# Fitting a nanobody to a bacterial nucleoid-associated protein

How does a binder cover an oily patch that has charges around its rim and exposed backbone next door? That is the problem posed by this site on DRG37_04455, a bacterial nucleoid-associated protein.

The target sequence is: MCAKAGLDRNVVLLFYQCMSFNMNELLTQLKNIQSRIKEIQARLGDKTVDAEAGGGMVRVTLTGRQELKEIKLDPICVDKRDIPMLEDLILAAVNQGIKKSRELASEELKDLAGGLPIPIDLF

The starting nanobody is: QVQLQESGGGLVQAGGSLRLSCAASGSIHDDDFAGWYRQAPGKQREFVAISRERKTRYAGSVKGRFTISRDNAKNTVYLQMNSLEPEDTAVYYCNVDGPTGAYWGQGTQVTVSA

Co-folded model of the target and the binder:
């Protein structure tokens, strides 16, 4: 029984010494976190982000695991006399997509921490 | 985080000229894409001009008449529009694409009367 009374009972219950003396419960919480992380990683593969460069002349779609799913090129950006500009447009769109994919993954992990029944604050 | 504000639009007679400006609230770097796009009523937004590292490219319909330029010291992108035609009537948008994201202005109206 790890409850104690205080002004804010819900906060006090979360910090009470339940965390300090039950190694089996700690190990169970770590396994729950690991399982949730695996779930979120699997779901990230099903989520997508979109990015573009050159006002939409290059558009890309990535998964939440940073996998390229689609590249769409507007024909106006394809000019054999200036391949370097096309390459730069593609690089800009893809790099922006990677950044958005990382942000999506970060938000999913933030929700994991906020939604898990973790009785302690990790120090 | 860059905010863009276009200016310089207005009403002009066919054959006339306008110079659009796009002021950025932050730095524009040489390796950023800076461009101009336009949207006529009932049409999709279309490419007009783009610049990066002193290289430029234009839509075929404006090549030879429009010139994109920029002054990175003033964080400003320009579009000089010459020999304007009624078909150039549209809302003109500025765009800057850099490592931190794509930024768009709110647009400035250009109307070319016959």
């Amino acid at each position: 029984m790890c409850a104690k009374a205080g002004l804010d009972r819900n906060v006090v219950l979360l910090f009470y010494q339940c965390m300090s003396f039950n190694m089996n419960e700690l190990l169970t919480q770590l396994k729950n976190i690991q399982s949730r992380i695996k779930e979120i990683q699997a779901r990230l593969g099903d989520k997508t982000v979109d990015a573009e460069a050159g006002g939409g002349m290059v558009r890309v779609t990535l998964t939440g695991r940073q996998e390229l799913k689609e590249i769409k090129l507007d024909p106006i950006c394809v000019d054999k006399r200036d391949i370097p500009m096309l390459e730069d447009l593609i690089l800009a769109a893809v790099n922006q997509g990677i950044k958005k994919s990382r942000e999506l993954a970060s938000e999913e992990l933030k929700d994991l921490a906020g939604g898990l029944p973790i009785p302690i604050d990790l120090f | 985080q860059v905010q863009l504000q276009e200016s310089g639009g207005g009403l002009v007679q066919a054959g006339g000229s306008l110079r659009l400006s796009c002021a950025a609230s932050g730095s524009i770097h040489d390796d950023d894409f800076a461009g101009w796009y336009r949207q006529a009523p009932g049409k999709q937004r279309e490419f007009v001009a783009i610049s990066r590292e002193r290289k430029t490219r234009y839509a075929g319909s404006v090549k030879g008449r429009f010139t994109i330029s920029r002054d990175n010291a003033k964080n400003t992108v320009y579009l000089q529009m010459n020999s304007l035609e009624p078909e150039d009537t549209a809302v003109y948008y500025c765009n800057v694409d850099g490592p931190t994201g794509a930024y768009w202005g709110q647009g400035t109206q250009v109307t070319v009367s016959a």

A target helix presents nonpolar M85, L89 and A92 alongside acidic D88, then polar Q96 and basic K99. Nearby, a strand bearing E52 and A53 runs into a loop at G54 and G55.

All structures and binding outcomes here are computed predictions, with no experimental affinities behind them. Mutations are in the nanobody, numbered sequentially along its chain, and each trial is compared with the parent sequence, the best design so far.

## CDR2 and CDR3 along the helix

What comes of K to R at position 55, in CDR2, with A to S at position 102, in CDR3? The starting design has no reliable pose, so the old contacts are unknown. Predicted affinity increases, and both mutations enter the parent sequence. R55 rests on target P84 and forms a salt bridge with D88, while S102 hydrogen-bonds to target E52. Either could help anchor the nanobody.

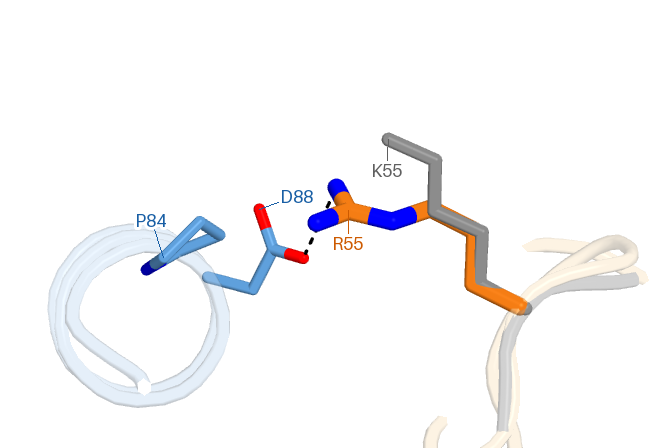
K to R at position 55 near target P84 and D88, with the old binder laid onto the new pose, the old side chain gray, the new one orange and target residues blue. Each close-up shows one of several predicted models, with close polar atoms joined by dashes; only those that persist from model to model count as bonds in the text.

How does CDR3 take D to Y at position 97 and P to D at position 99? D97 lies against target A53 and hydrogen-bonds to the G54 backbone, while P99 leans on target K99. Predicted affinity is far lower, and no dependable pose remains. Tyrosine may be too bulky beside the glycine loop, or the proline's rigidity may be missed.

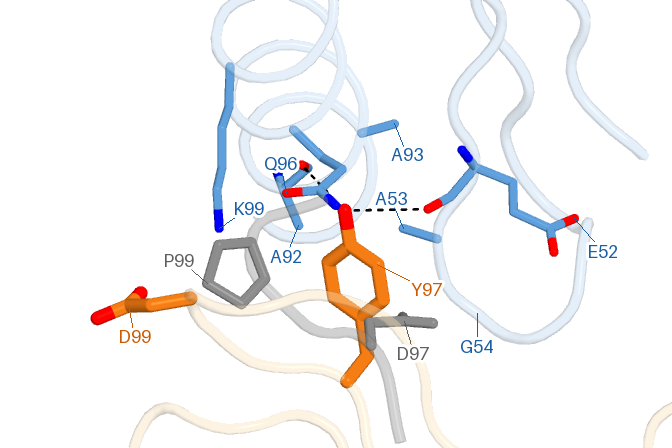
D to Y at position 97 and P to D at position 99, near target A53, G54 and K99.

What about G to N at position 101, where the glycine backbone hydrogen-bonds to target Q96? This mutation is predicted to be helpful and is carried forward. The bond persists, and neighboring S102 gains one to the backbone of target E52. Asparagine is less flexible than glycine, so it may steady CDR3 in a useful shape.

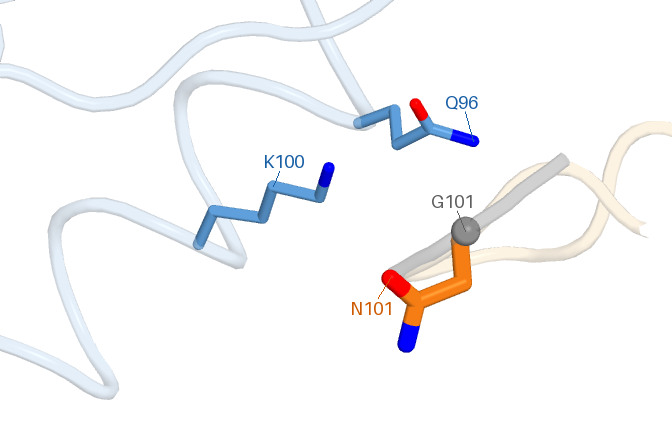
G to N at position 101, beside target Q96 and K100.

What happens with R to W at position 55? The arginine forms salt bridges with target D82 and D88 and covers P84 and M85. The variant is expected to be a much weaker binder. Tryptophan still reaches D82 and M85, but the salt bridges vanish and CDR3 loses contacts with target E52, Q96 and K99. A neutral ring seems a poor substitute for a positive charge on this acidic rim.

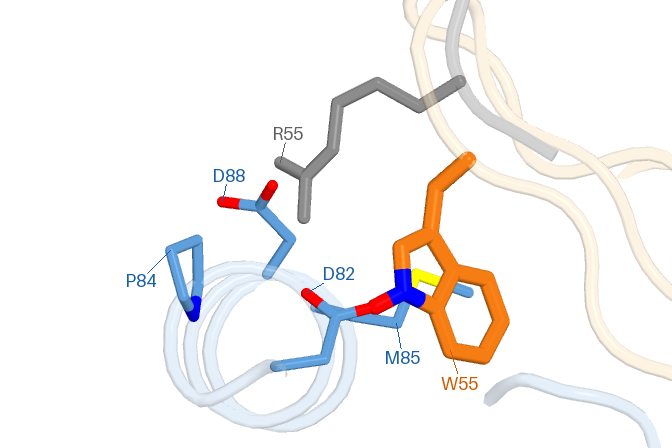
R to W at position 55, among target D82, P84, M85 and D88.

## The nonpolar patch and its surroundings

How do F to Y at position 33, I to D at position 50 and R to T at position 55 fare together? F33, in CDR1, sits on target M85, D88, L89 and A92. I50 grazes target G54, M57, M85 and L89, and R55 pairs with the acidic rim. Predicted affinity decreases sharply, leaving no credible pose. Polar groups over an oily patch and the lost positive charge are both plausible causes.

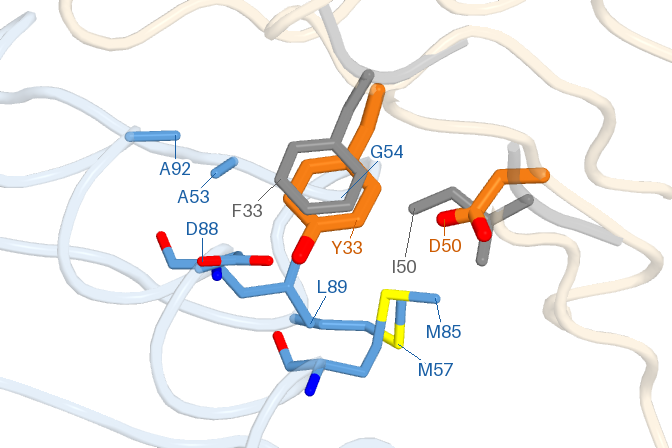
F to Y at position 33 and I to D at position 50, near target M57, M85, L89 and A92, with the variant laid onto the earlier pose.

What follows from D to T at position 97 and S to G at position 102? D97 meets target A53 and G54, and S102 hydrogen-bonds to target E52 and Q96. The pair is predicted to be very harmful. Threonine keeps the aspartate's contacts, but glycine only brushes Q96. Binder Y37 also loses its bond to the target G55 backbone, and R55 leaves P84. The missing serine bonds are a likely cause, though threonine may contribute.

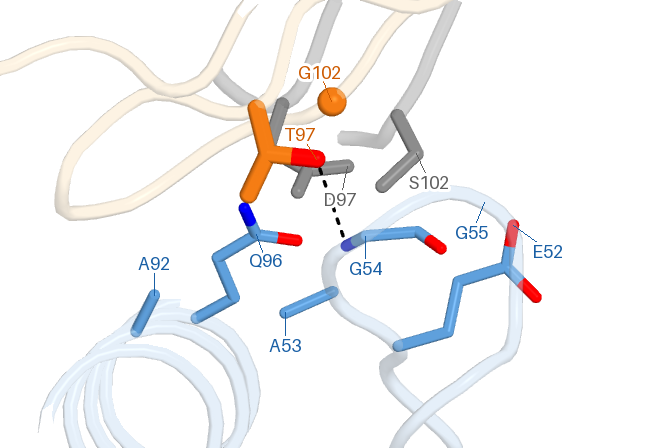
D to T at position 97 and S to G at position 102, near target E52, A53, G54 and Q96.

What is the effect of R to N at position 57, P to W at position 99 and N to L at position 101? R57 hydrogen-bonds to the backbone of target I76 and C77, pairs with D79 and lies on M85. P99 touches target K99, and the N101 backbone bonds to Q96. This design is predicted to bind far more weakly and has no trustworthy pose. Asparagine lacks arginine's reach and charge, but the CDR3 mutations could equally be responsible.

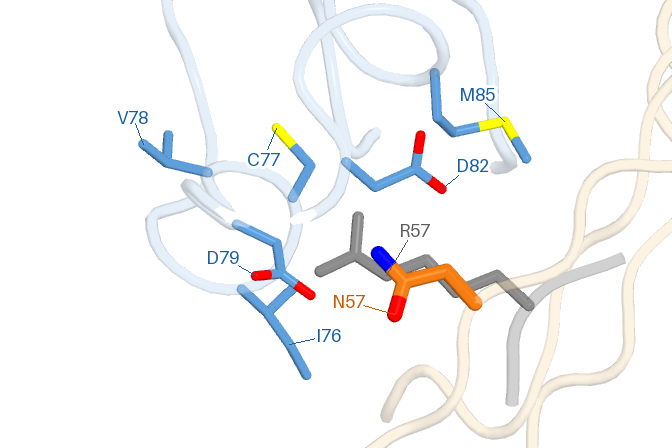
R to N at position 57, near target I76, C77, D79 and M85.

Does E to R at position 53 matter? This CDR2 glutamate has no lasting contact with the target. Predicted affinity is essentially unchanged, and the parent sequence stays. Arginine finds no steady partner either, which probably explains why reversing the charge does so little.

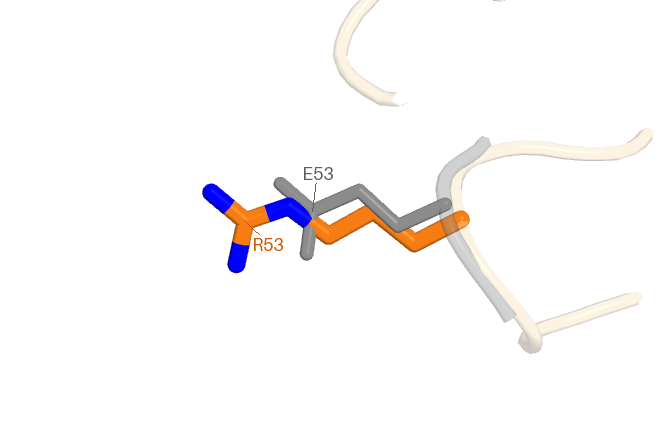
E to R at position 53, with no target residue close enough to draw.

What about F to N at position 33 with N to Y at position 101? F33 covers the patch around target L89, and N101 bonds to target Q96 through its backbone. Predicted affinity is much lower, with no convincing pose. A small amide would cover the patch poorly, although the tyrosine may also disturb CDR3.

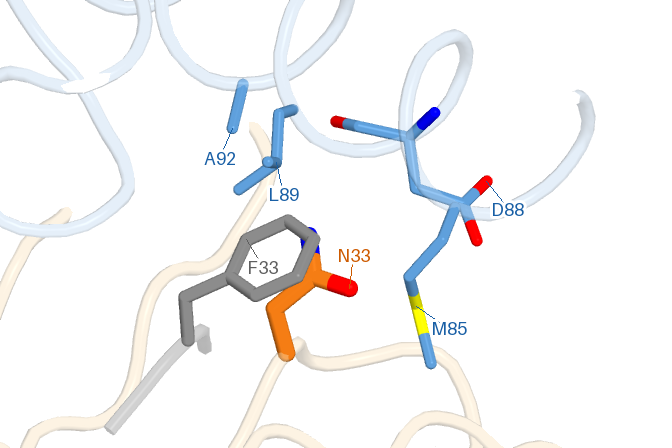
F to N at position 33, facing target M85, D88, L89 and A92.

Where do F to L at position 33, R to M at position 57 and T to G at position 100 lead? F33 spans the patch, R57 engages target I76, C77, D79 and M85, and T100 rests on target K99. The result is expected to be a weaker binder. Leucine retains only L89, methionine trades the polar bonds for packing on target M57 and M85, and glycine merely skims the helix. Binder F47 and I50 gain nonpolar contacts, but these apparently fail to offset the losses, which include CDR3 bonds to target G55 and Q96.

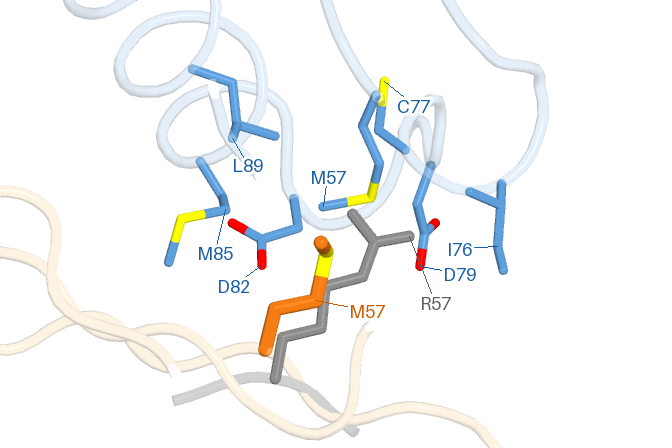
R to M at position 57, near target M57, I76, D79 and M85.

## The charged edges

What do R to S at position 52, R to K at position 57 and T to A at position 100 bring? R52 forms a salt bridge with target D88, R57 binds around target D79, and T100 touches target K99. The variant is predicted to bind more tightly and becomes the parent sequence. S52 has no steady contact, K57 only grazes the target, and A100 still meets K99. Meanwhile binder R54 takes up a salt bridge with D88, F47 settles on target I76, and I50 on target G54. Removing arginines may relieve crowding in CDR2, though no mutation can be credited individually.

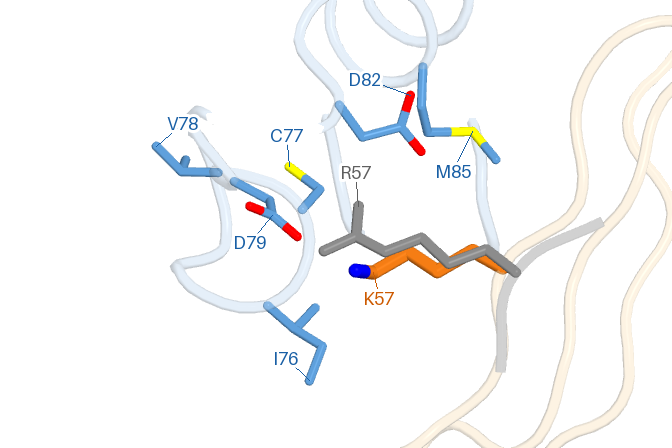
R to K at position 57, near target I76, D79 and M85.

How does the interface respond to R to L at position 55, D to L at position 97 and N to D at position 101? R55 lies along target P84 and M85 and pairs with D88, D97 bonds to the target G54 backbone, and N101 bonds to target Q96. Predicted affinity decreases steeply, and no reliable pose survives. Leucine side chains offer neither salt bridges nor hydrogen bonds, so both ends of the interface may suffer.

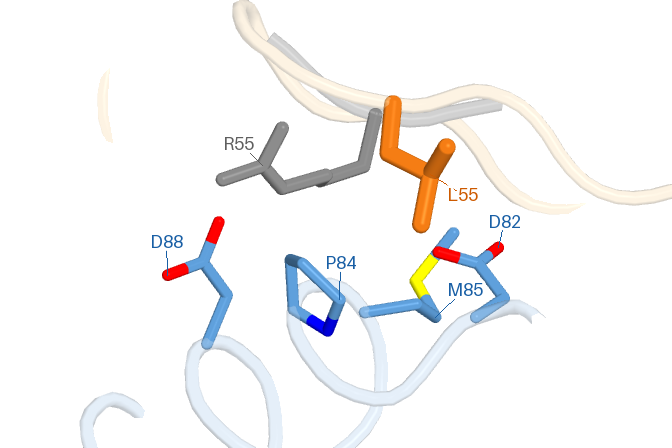
R to L at position 55, near target P84, M85 and D88, with the variant laid onto the earlier pose.

What does P to D at position 99 do alone? In this parent sequence, the proline only lightly touches target N95, Q96 and K99. The mutation is predicted to be harmful. Aspartate makes a salt bridge with K99, and its neighbors gain bonds to target K100. However, binder Y37 loses its bond to target G55, N101 its bond to Q96, and S102 its bond to the E52 backbone. Proline may hold CDR3 in a shape worth more than an exposed charge pair.

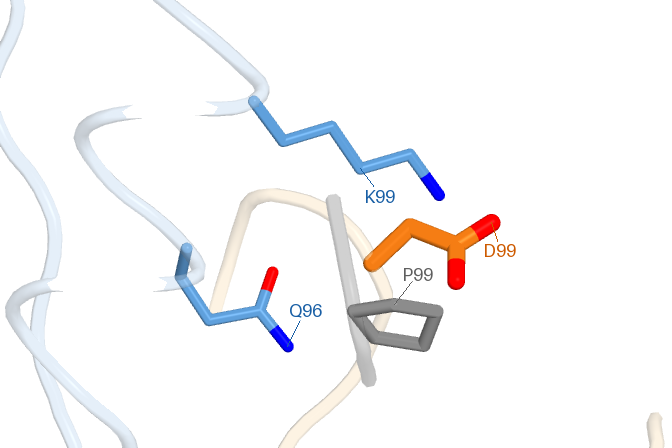
P to D at position 99, beside target Q96 and K99.

## CDR1 and the neighboring CDR2 loop

What happens with D to N at position 31, F to L at position 33 and E to R at position 53? Of the old residues, only F33 steadily touches the target, at M85, D88, L89 and A92. The combination is predicted to be harmless, with no clear gain, so the parent sequence stands. Leucine keeps all but M85, which binder I50 and S52 now cover, and R53 brushes D88. The R55 salt bridge and binder N95's bond to target G55 disappear. Gains and losses seem to balance.

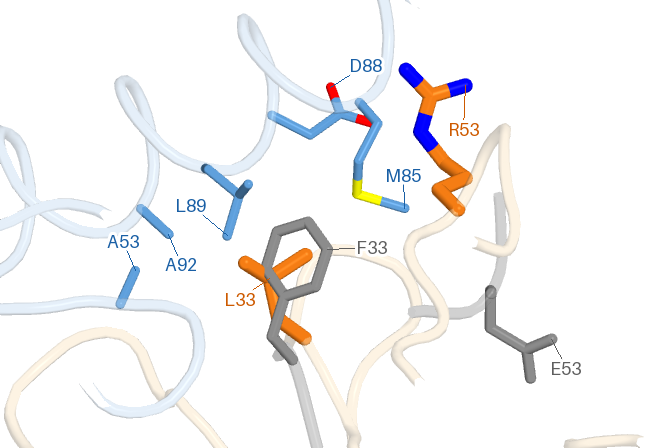
F to L at position 33 and E to R at position 53, near target M85, D88, L89 and A92.

And D to N at position 31 by itself? The aspartate has no regular target partner. Predicted affinity holds about level, and the mutation is not kept. Asparagine also stays free of the target, suggesting that this charge matters little.

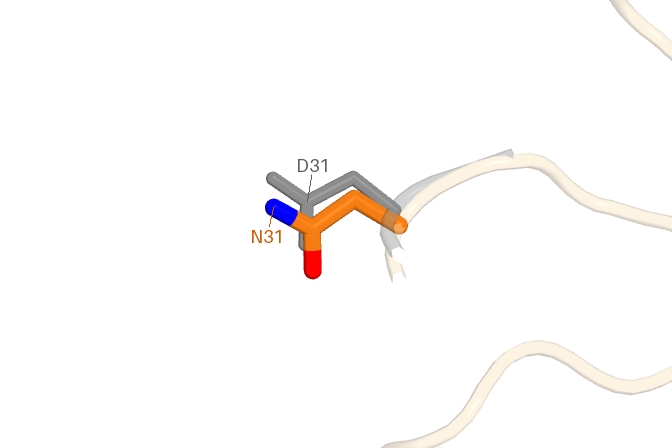
D to N at position 31, with no target residue within drawing range.

What of F to L at position 33 and E to R at position 53 as a pair? F33 again starts on the nonpolar patch, with E53 unengaged. This variant is expected to bind about as well as the parent sequence, which is retained. L33 contacts target D88, L89 and A92, binder I50 and S52 again cover M85, and the same R55 and N95 interactions are lost. Since R53 makes no steady contact, leucine appears to be an adequate filler when its neighbors compensate.

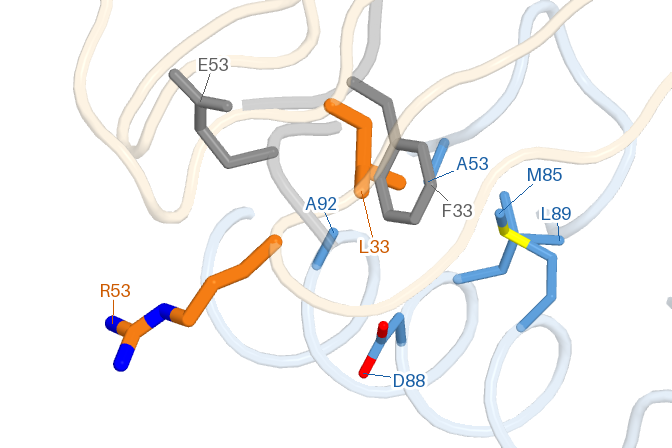
F to L at position 33 and E to R at position 53, with target A53, M85, D88, L89 and A92.

## What this target wants

The best design carries R to S at position 52, K to R at 55, R to K at 57, T to A at 100, G to N at 101 and A to S at 102. Its predicted affinity is far higher than that of the starting nanobody, although the modelled interface is only moderately confident.

Its sequence is: QVQLQESGGGLVQAGGSLRLSCAASGSIHDDDFAGWYRQAPGKQREFVAISSERRTKYAGSVKGRFTISRDNAKNTVYLQMNSLEPEDTAVYYCNVDGPANSYWGQGTQVTVSA

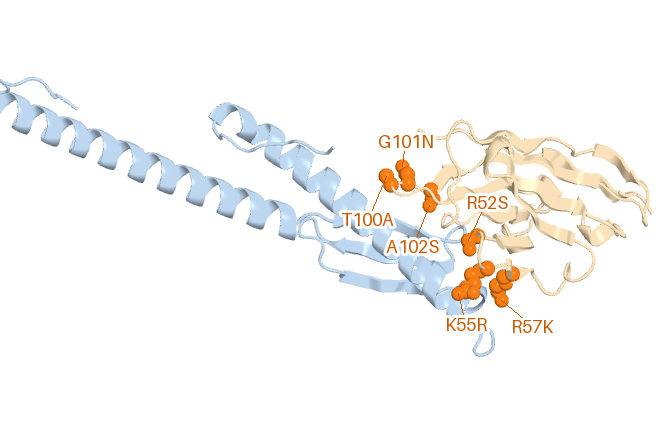
The final complex, with the target pale blue, the nanobody pale orange and side chains that differ from the start as orange spheres.

The predictions favor a nonpolar side chain at binder position 33, phenylalanine or in some settings leucine, over target L89 and A92. Framework F47 extends that cover to target M57 and I76. At the acidic rim they favor arginine at position 55, joined by R54 in pairing with target D88.

The target's glycine loop calls for hydrogen-bonding partners, supplied by binder Y37, N95 and D97, with I50 and W104 packed against it. Further along CDR3, the predictions favor proline at 99, asparagine at 101 and serine at 102, a combination that lets the loop bond to target Q96 and E52. Binder positions 31 and 53 appear tolerant.

The changes to avoid are removing the arginine at 55 and trading the proline at 99 for aspartate. Polar residues at 33 or 50 and replacements for D97 also look risky, though they are tested only alongside other mutations.